# Designing a minibinder for a DUF411 protein

The target is a DUF411 domain-containing protein from Pseudomonadota.

Target sequence: MALRLAHYFVVGGLLSFTGFVSFAHAEPVTAAPQMTMYKDPYCGCCEGWAEHMKAAGFNVTVKVEEAMDTVKAKYGVGANLASCHTAVVDGYVIEGHVPAGAVKRLLAERPQATGLTAPGMPMGSPGMEMPGSKADTYDVLLFKGQMTKPFARYEGTQAL

Starting binder: QNSELYFGEMADRMQELAREFLEGKRSARELAEILADVLNEYGADEFMELNGTAADLTVTVDVADRRYYIEVRHGDDVFREIFPLHQ

A model of the two together, with the target as the first chain:
């Protein structure tokens, strides 16, 4: 009888990290998204929207533009989709008072499109918050050329 | 399946069909028939609209009960037809 296996039961708690291994979803550290917003010289609600986007983590450069129609034509925004300002971020056009949550979703999903629009100036949308006024319910539309579809729905600043 | 992933291609195809219609190369019926085939190709199942305000043209796609309801409106002329959704 020559076969003996010396088994060390090193039953140290040192080798038994049976703890729940939860891989945190660490987002890559990235630079703040760079946004350029074109606005008419006298648009005050446009500045309110720019502040909303800054608070949401965007680096916003404001460009004052006398000929907003030229900017909208350059970026493919038709008259029926137009609002008071036009912004560009990461190759997407953001037309009007689009809530930052919708813009972030757009950048996460990256659909093949020109961008998003919230046509007109929906009451209570970012930059259009008026204390004591009833907020509008509105759609944020995905668009390319003249083609649209609903992307997100809001009441004021609240996602529905 | 996610319409956001295919929207750009559908938009390009729909705008091309609209251009061909406005150039007189296709009837409203032909536009709608081809559009229904394209929608089925991509498995599209949601509302979409093309609005060519300058050309006074609106093309809408509505979806209900496994059918496409396609309307082609050009000025006072309106064509409507229902197509099966094959998905």

Every structure and binding outcome here is computed, and none is measured.

## Round 1

Problem: Binder Phe7, in helix 1, nestles among target Ala113, Leu142, Phe143, Lys144, Met147, Thr148 and Lys149. Binder Gly52, in strand 1, grazes target Gln146. Would F7M with G52T help or hurt?

Solution: They hurt predicted binding badly, leaving no reliable pose. Methionine may fill the ring's pocket poorly, although either mutation could be responsible. The starting design remains our baseline.

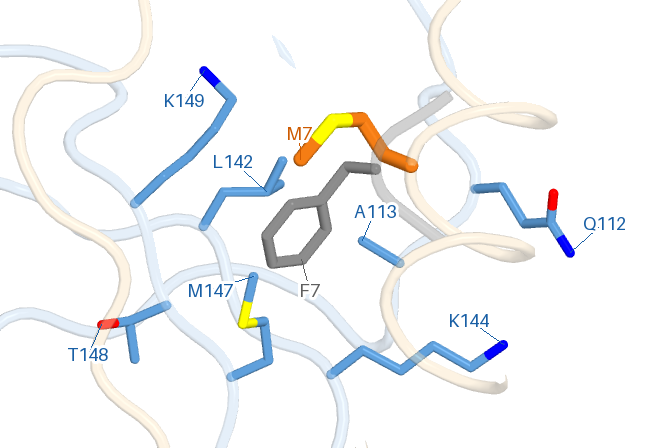
F7M overlaid on the baseline pose, with the old side chain gray, the new one orange and target residues, including Leu142 and Met147, blue. Only one of the repeated predictions is pictured each time, with dashes for its possible hydrogen bonds; a bond that most other predictions lack is treated as absent in the text.

## Round 2

Problem: Binder Glu4, in helix 1, forms salt bridges with target Arg105 and Lys149, touches Pro111 and lies near the like-charged Glu109. With E4I, would the binder hold more firmly?

Solution: No, it is predicted to hold about as before. Isoleucine meets target Pro111, Lys149 and Phe151, so nonpolar contact and less repulsion may offset the lost bridges. The baseline stays.

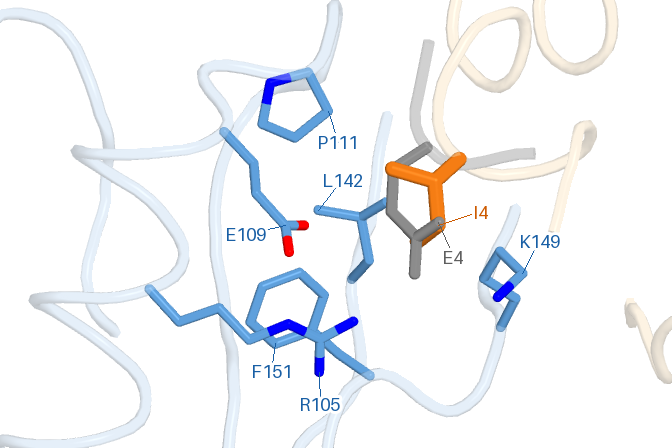
E4I beside target Arg105, Glu109, Pro111, Lys149 and Phe151.

## Round 3

Problem: Binder Met14, in helix 1, rests against target Met147. Does binding get better or worse with M14D?

Solution: Far worse, the prediction says, and no dependable pose emerges. A charged carboxylate probably makes a poor neighbor for the target's greasy methionine. We keep Met14.

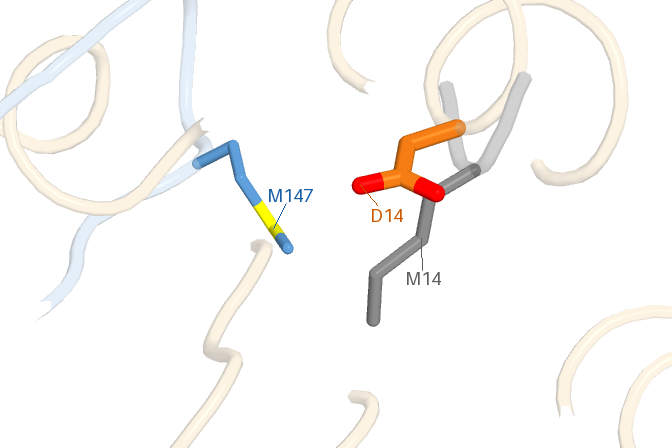
M14D overlaid on the baseline pose beside target Met147.

## Round 4

Problem: Binder Phe47, in the loop before strand 1, only brushes target Lys149 and Pro150. Should we worry about F47P, or welcome it?

Solution: Welcome it, since predicted binding improves. Proline makes the same faint contacts, so these do not explain the gain. Its restricted backbone may steady the entry into the strand. F47P joins the baseline.

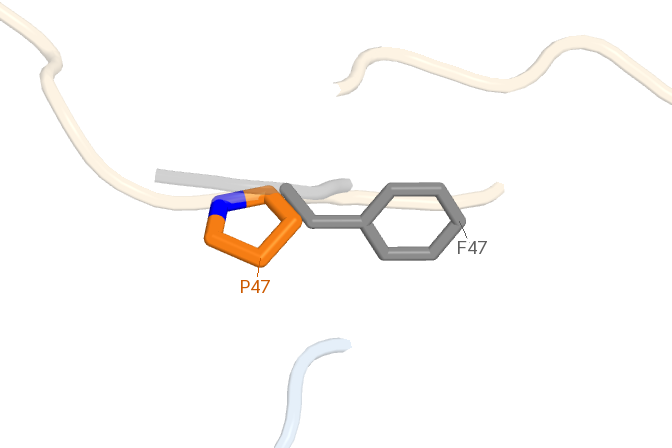
F47P, with no target residue near enough to draw.

## Round 5

Problem: Binder Glu49, in strand 1, shares a backbone hydrogen bond with target Thr148, and binder Thr53, in the following loop, skims target Asn80. What should we expect from E49S with T53P?

Solution: Expected binding is about unchanged. Ser49 keeps the backbone bond, which needs no particular side-chain group, and Pro53 settles against target Asn80 without evident benefit. Neither is kept.

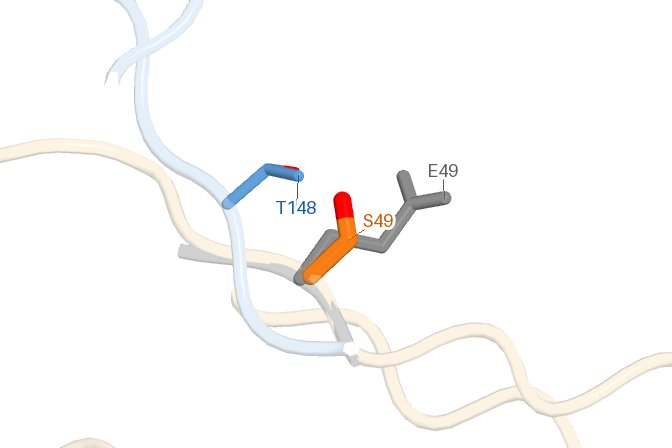
E49S opposite target Thr148.

## Round 6

Problem: The binder's backbone hydrogen-bonds to target Thr148 at Glu49 and to target Gln146 at Gly52. Would E49T with G52N help or hurt?

Solution: They help, by prediction. Thr49 retains its bond, while Asn52 lies against target Gln146. Threonine's preference for strands and asparagine's added contact could each contribute, but this round cannot separate them. Both enter the baseline.

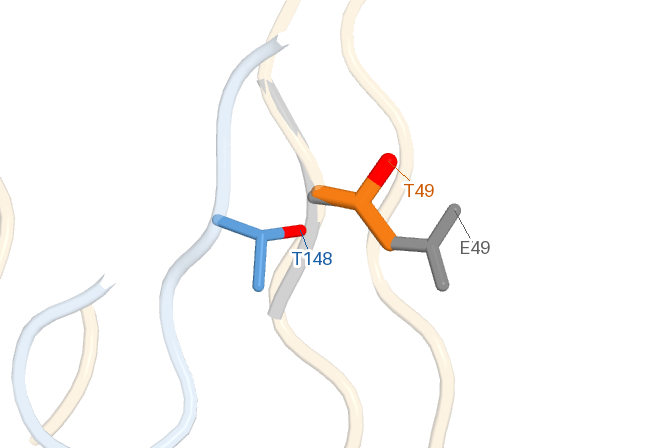
E49T opposite target Thr148.

## Round 7

Problem: In strand 1, binder Thr49 and Asn51 pair with the backbone of target Thr148 and Gln146, and Asn51 also touches target Asn80. Would T49W with N51Q give a firmer hold?

Solution: No, the modelled hold is weaker. Gln51 preserves the old contacts, while Trp49 keeps its backbone bond, spreads over target Leu141, Thr148, Lys149 and Pro150, and adds a hydrogen bond to Thr148. These richer contacts leave the loss unexplained. The baseline stands.

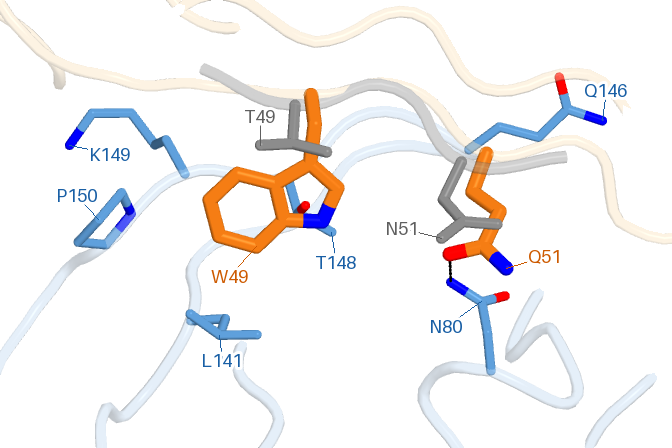
T49W and N51Q with target Asn80, Leu141, Gln146, Thr148, Lys149 and Pro150.

## Round 8

Problem: Binder Leu35, in helix 2, has no consistent contact with the target. Can you tell whether binding gets better or worse with L35F?

Solution: Better, according to the prediction. Phe35 also stays off the interface, but binder Gln15 now leans on target Gly145, Gln146 and Met147. The larger side chain may adjust the binder's internal packing and thereby the seating of helix 1. We carry L35F forward.

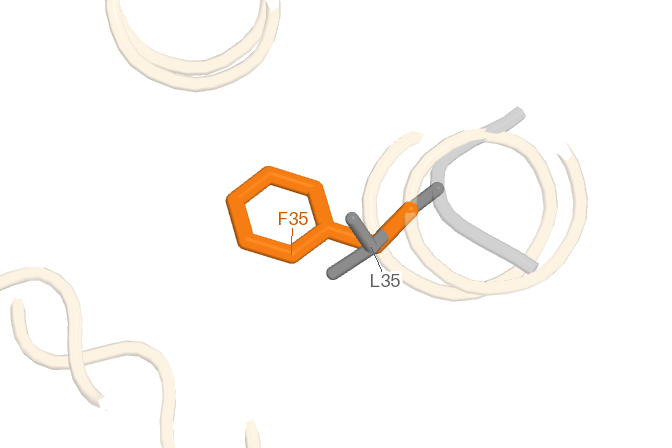
L35F, with no target residue near enough to draw.

## Round 9

Problem: Binder Met48, in strand 1, presses against target Met147 and Lys149. Should we worry about M48Q, or welcome it?

Solution: Worry, since binding is predicted to worsen. Glutamine only grazes target Met147, Thr148 and Lys149. Although similar in length, it has a polar tip that probably suits this nonpolar contact less well. Met48 stays.

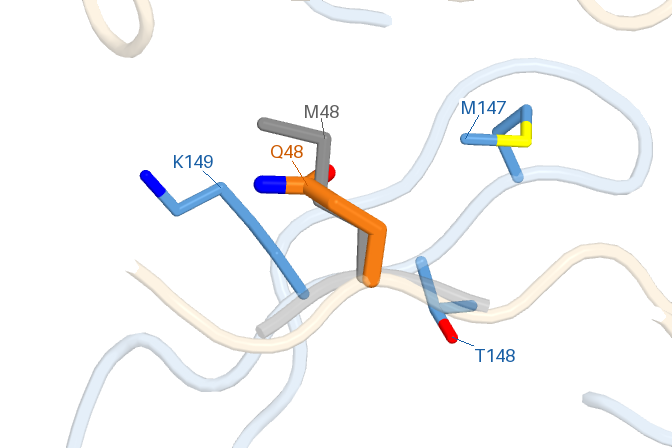
M48Q near target Met147, Thr148 and Lys149.

## Round 10

Problem: Binder Glu4 now bridges to target Arg105 and touches Phe151, still near Glu109. Further along helix 1, binder Gln15 contacts target Gly145, Gln146 and Met147, hydrogen-bonding to the Gln146 backbone. What is the expected outcome of E4H with Q15Y?

Solution: Predicted binding diminishes. His4 still meets target Phe151 but lacks the salt bridge, and Tyr15 merely brushes target Gln146. Since position 4 tolerates isoleucine, losing Gln15 seems the likelier cause, though neither mutation is tested alone. Both are dropped.

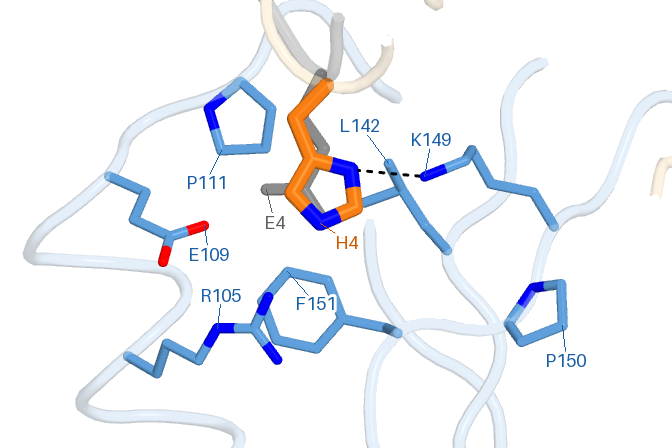
E4H near target Arg105, Glu109 and Phe151.

## Round 11

Problem: Return to binder Glu4, with its salt bridge to target Arg105 and its contact with Phe151. Would E4L help or hurt?

Solution: Neither, really, in the prediction. Leucine touches target Pro111 and Phe151. Elsewhere, binder Ser3 loses its hydrogen bond to target Lys149, and binder Gln15 leaves target Gly145. As with isoleucine, nonpolar contact may balance the losses. The baseline keeps Glu4.

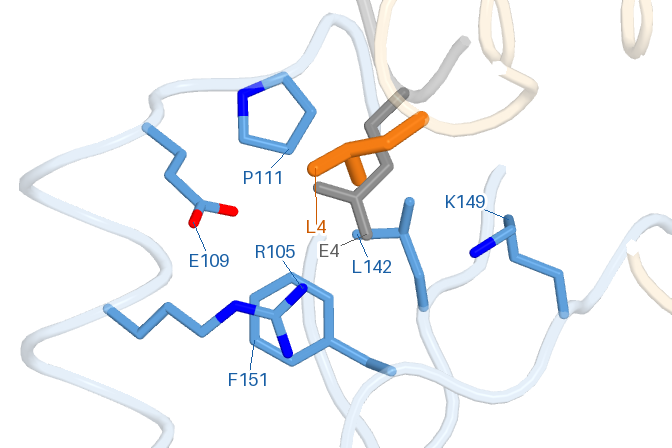
E4L near target Arg105, Pro111 and Phe151.

## Round 12

Problem: Binder Met48 lies against target Met147 and the positively charged Lys149. With M48D, would the binder hold more firmly?

Solution: No, the predicted hold is far weaker. Asp48 forms a salt bridge with target Lys149 but gives up Met147, and binder Glu46 loses its own bridge to that lysine. The backbone bond to target Thr148 passes from binder Thr49 to Asn51, suggesting that the strand slips with a short, charged residue here. We retain Met48.

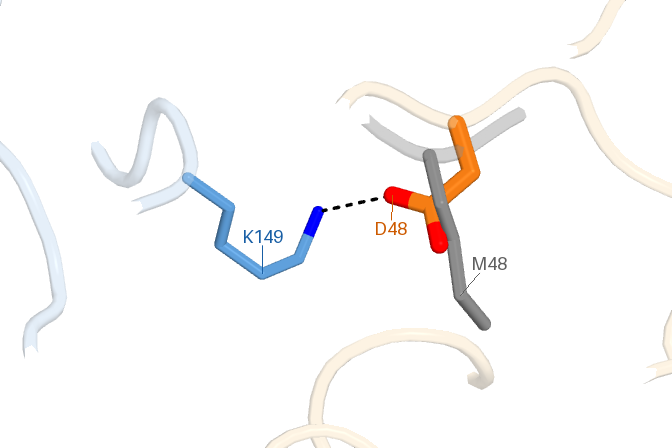
M48D beside target Lys149, with the old binder overlaid on the new pose.

## Round 13

Problem: Binder Leu50, in strand 1, sits against target Met147, while the binder's loop residue Thr53 skims target Asn80. Does binding get better or worse with L50P and T53F?

Solution: Much worse by prediction, with no trustworthy pose. Proline lacks a backbone amide hydrogen and fits strands poorly, so it may disrupt the pairing, though T53F could share the blame. Neither is kept.

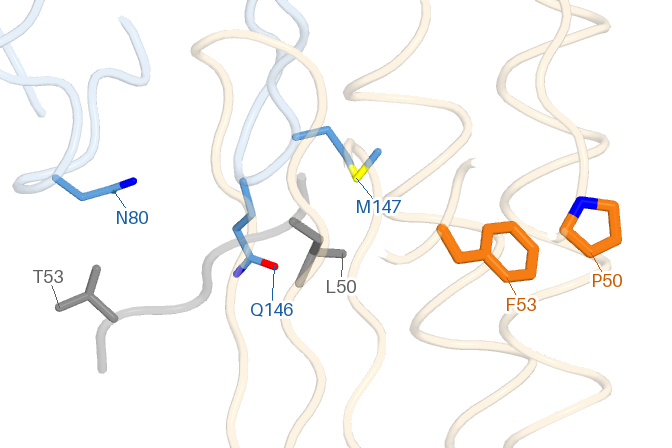
L50P and T53F overlaid on the baseline pose, with target Asn80, Gln146 and Met147.

## Round 14

Problem: Binder Gly8, in helix 1, hydrogen-bonds backbone to backbone with target Gln112. Should we worry about G8Q, or welcome it?

Solution: Worry, because predicted binding falls sharply. Gln8 keeps the bond and contacts target Gln112 and Lys144, while binder Glu4 loses touch with target Phe151. A long side chain probably crowds a spot where glycine lets the helix approach closely. Gly8 stays.

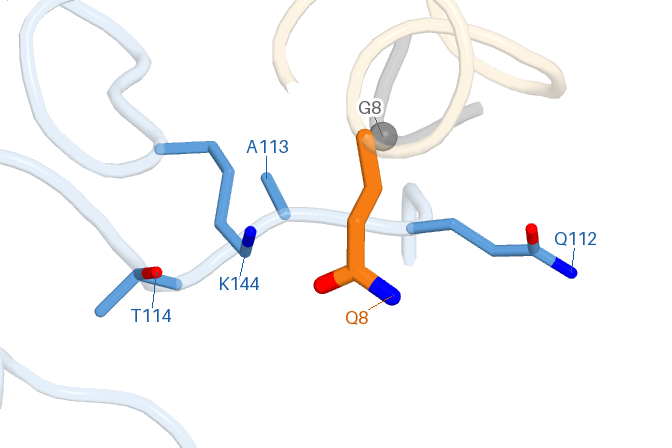
G8Q among target Gln112, Ala113, Thr114 and Lys144.

## Round 15

Problem: Binder Phe7 fills the target pocket whose lining includes Ala113, Leu142, Phe143 and Met147. What should we expect from F7A?

Solution: We expect greatly diminished binding, and the binder cannot be placed with confidence. A methyl group presumably leaves the pocket mostly empty. This time the mutation stands alone, so the loss traces to removing the ring. We keep Phe7.

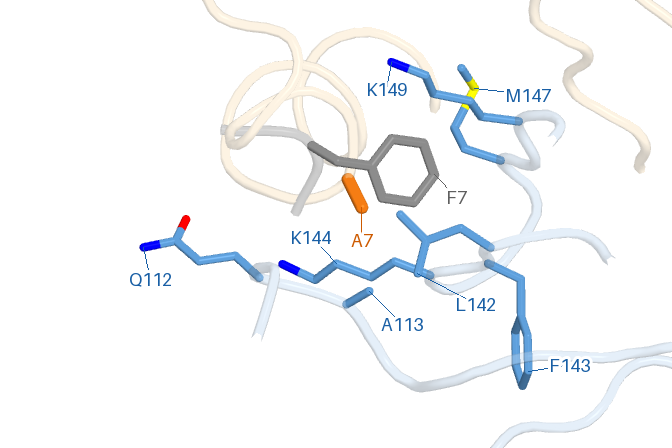
F7A overlaid on the baseline pose, with target Ala113, Leu142, Phe143 and Met147.

## Round 16

Problem: Binder Asn52, at the end of strand 1, rests on target Gln146. Would N52Q help or hurt?

Solution: It hurts predicted binding severely. Gln52 still rests on target Gln146, so the contacts offer no explanation. Perhaps the extra methylene places the amide less favorably. Asn52 remains.

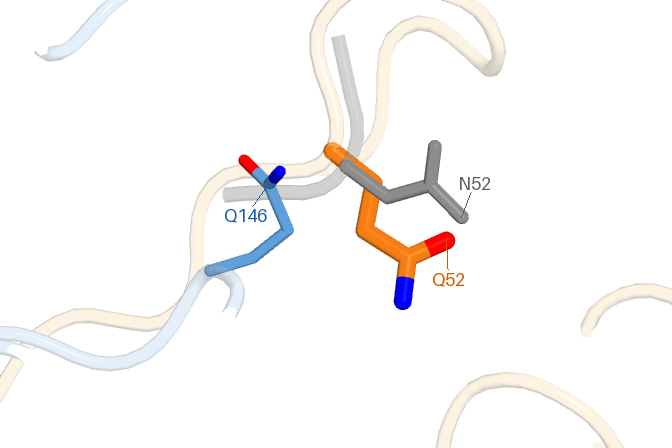
N52Q beside target Gln146.

## Round 17

Problem: Binder Asn51 touches target Asn80 and pairs with the backbone of target Gln146. Would N51E give a firmer hold?

Solution: No, the computed hold is weaker. Glu51 keeps both contacts and adds a hydrogen bond to target Asn80, while binder Glu4 parts from target Phe151. Partly burying a charge may cost more than the new bond returns. The baseline stands.

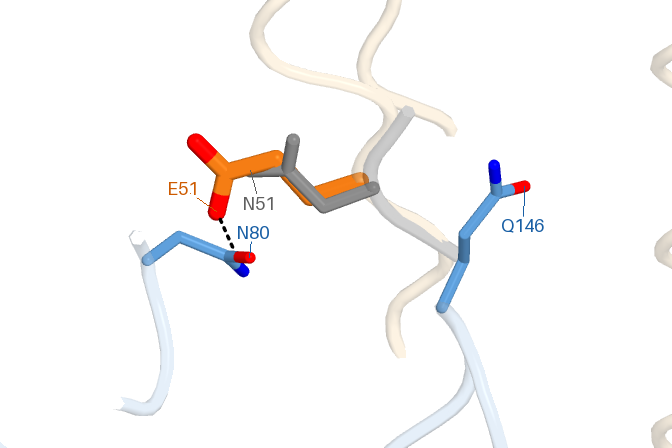
N51E with target Asn80 and Gln146.

## Round 18

Problem: Binder Ala11, in helix 1, tucks against target Lys144 and Met147. Can you tell whether A11V makes binding better or worse?

Solution: Worse, the prediction says. Valine keeps both contacts, and the backbone of binder Gly8 gains a hydrogen bond to target Lys144. However, binder Gln15 loses its packing against target Gly145 and Met147, as does binder Glu46 against target Lys149. The branched side chain may nudge the binder out of position. Ala11 stays.

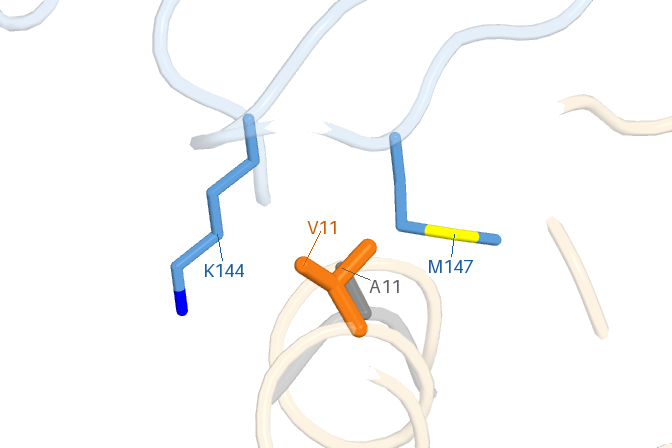
A11V against target Lys144 and Met147.

## What the predictions favor

The best design carries L35F, F47P, E49T and G52N. It is predicted to bind far better than the start, with a confidently modelled interface.

Final binder: QNSELYFGEMADRMQELAREFLEGKRSARELAEIFADVLNEYGADEPMTLNNTAADLTVTVDVADRRYYIEVRHGDDVFREIFPLHQ

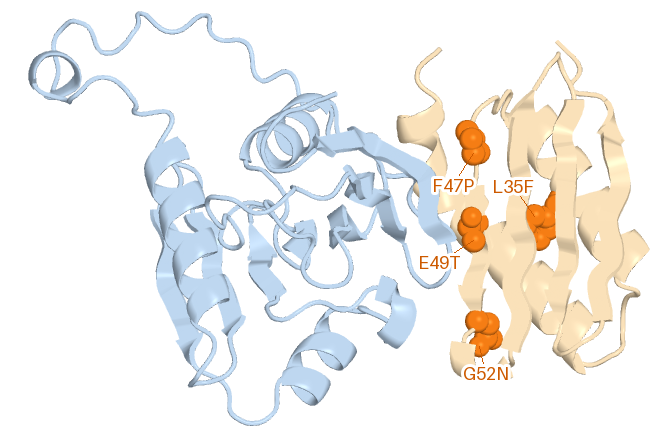
The final complex, with the target pale blue, the binder pale orange and side chains that differ from the start as orange spheres.

The predictions favor a helix and a strand that together grip the target from Leu142 to Phe151. On the binder's helix, they want the aromatic ring of Phe7, small residues at Gly8 and Ala11, nonpolar Met14 against target Met147, and probably the hydrogen-bonding Gln15. Position 4 accepts glutamate, isoleucine or leucine about equally.

The binder's strand pairs with the backbone of target Gln146 and Thr148, while its Met48 and Leu50 cover target Met147. The favored version has proline at 47, threonine at 49 and short asparagines at 51 and 52. Away from the interface, phenylalanine at 35 appears to help indirectly.

The predictions argue against polar or charged replacements for the binder's methionines at 14 and 48, extra bulk at 8 and 11, longer side chains at 51 and 52, and probably proline within the strand. They reward a close fit around target Met147 more consistently than an added salt bridge or hydrogen bond.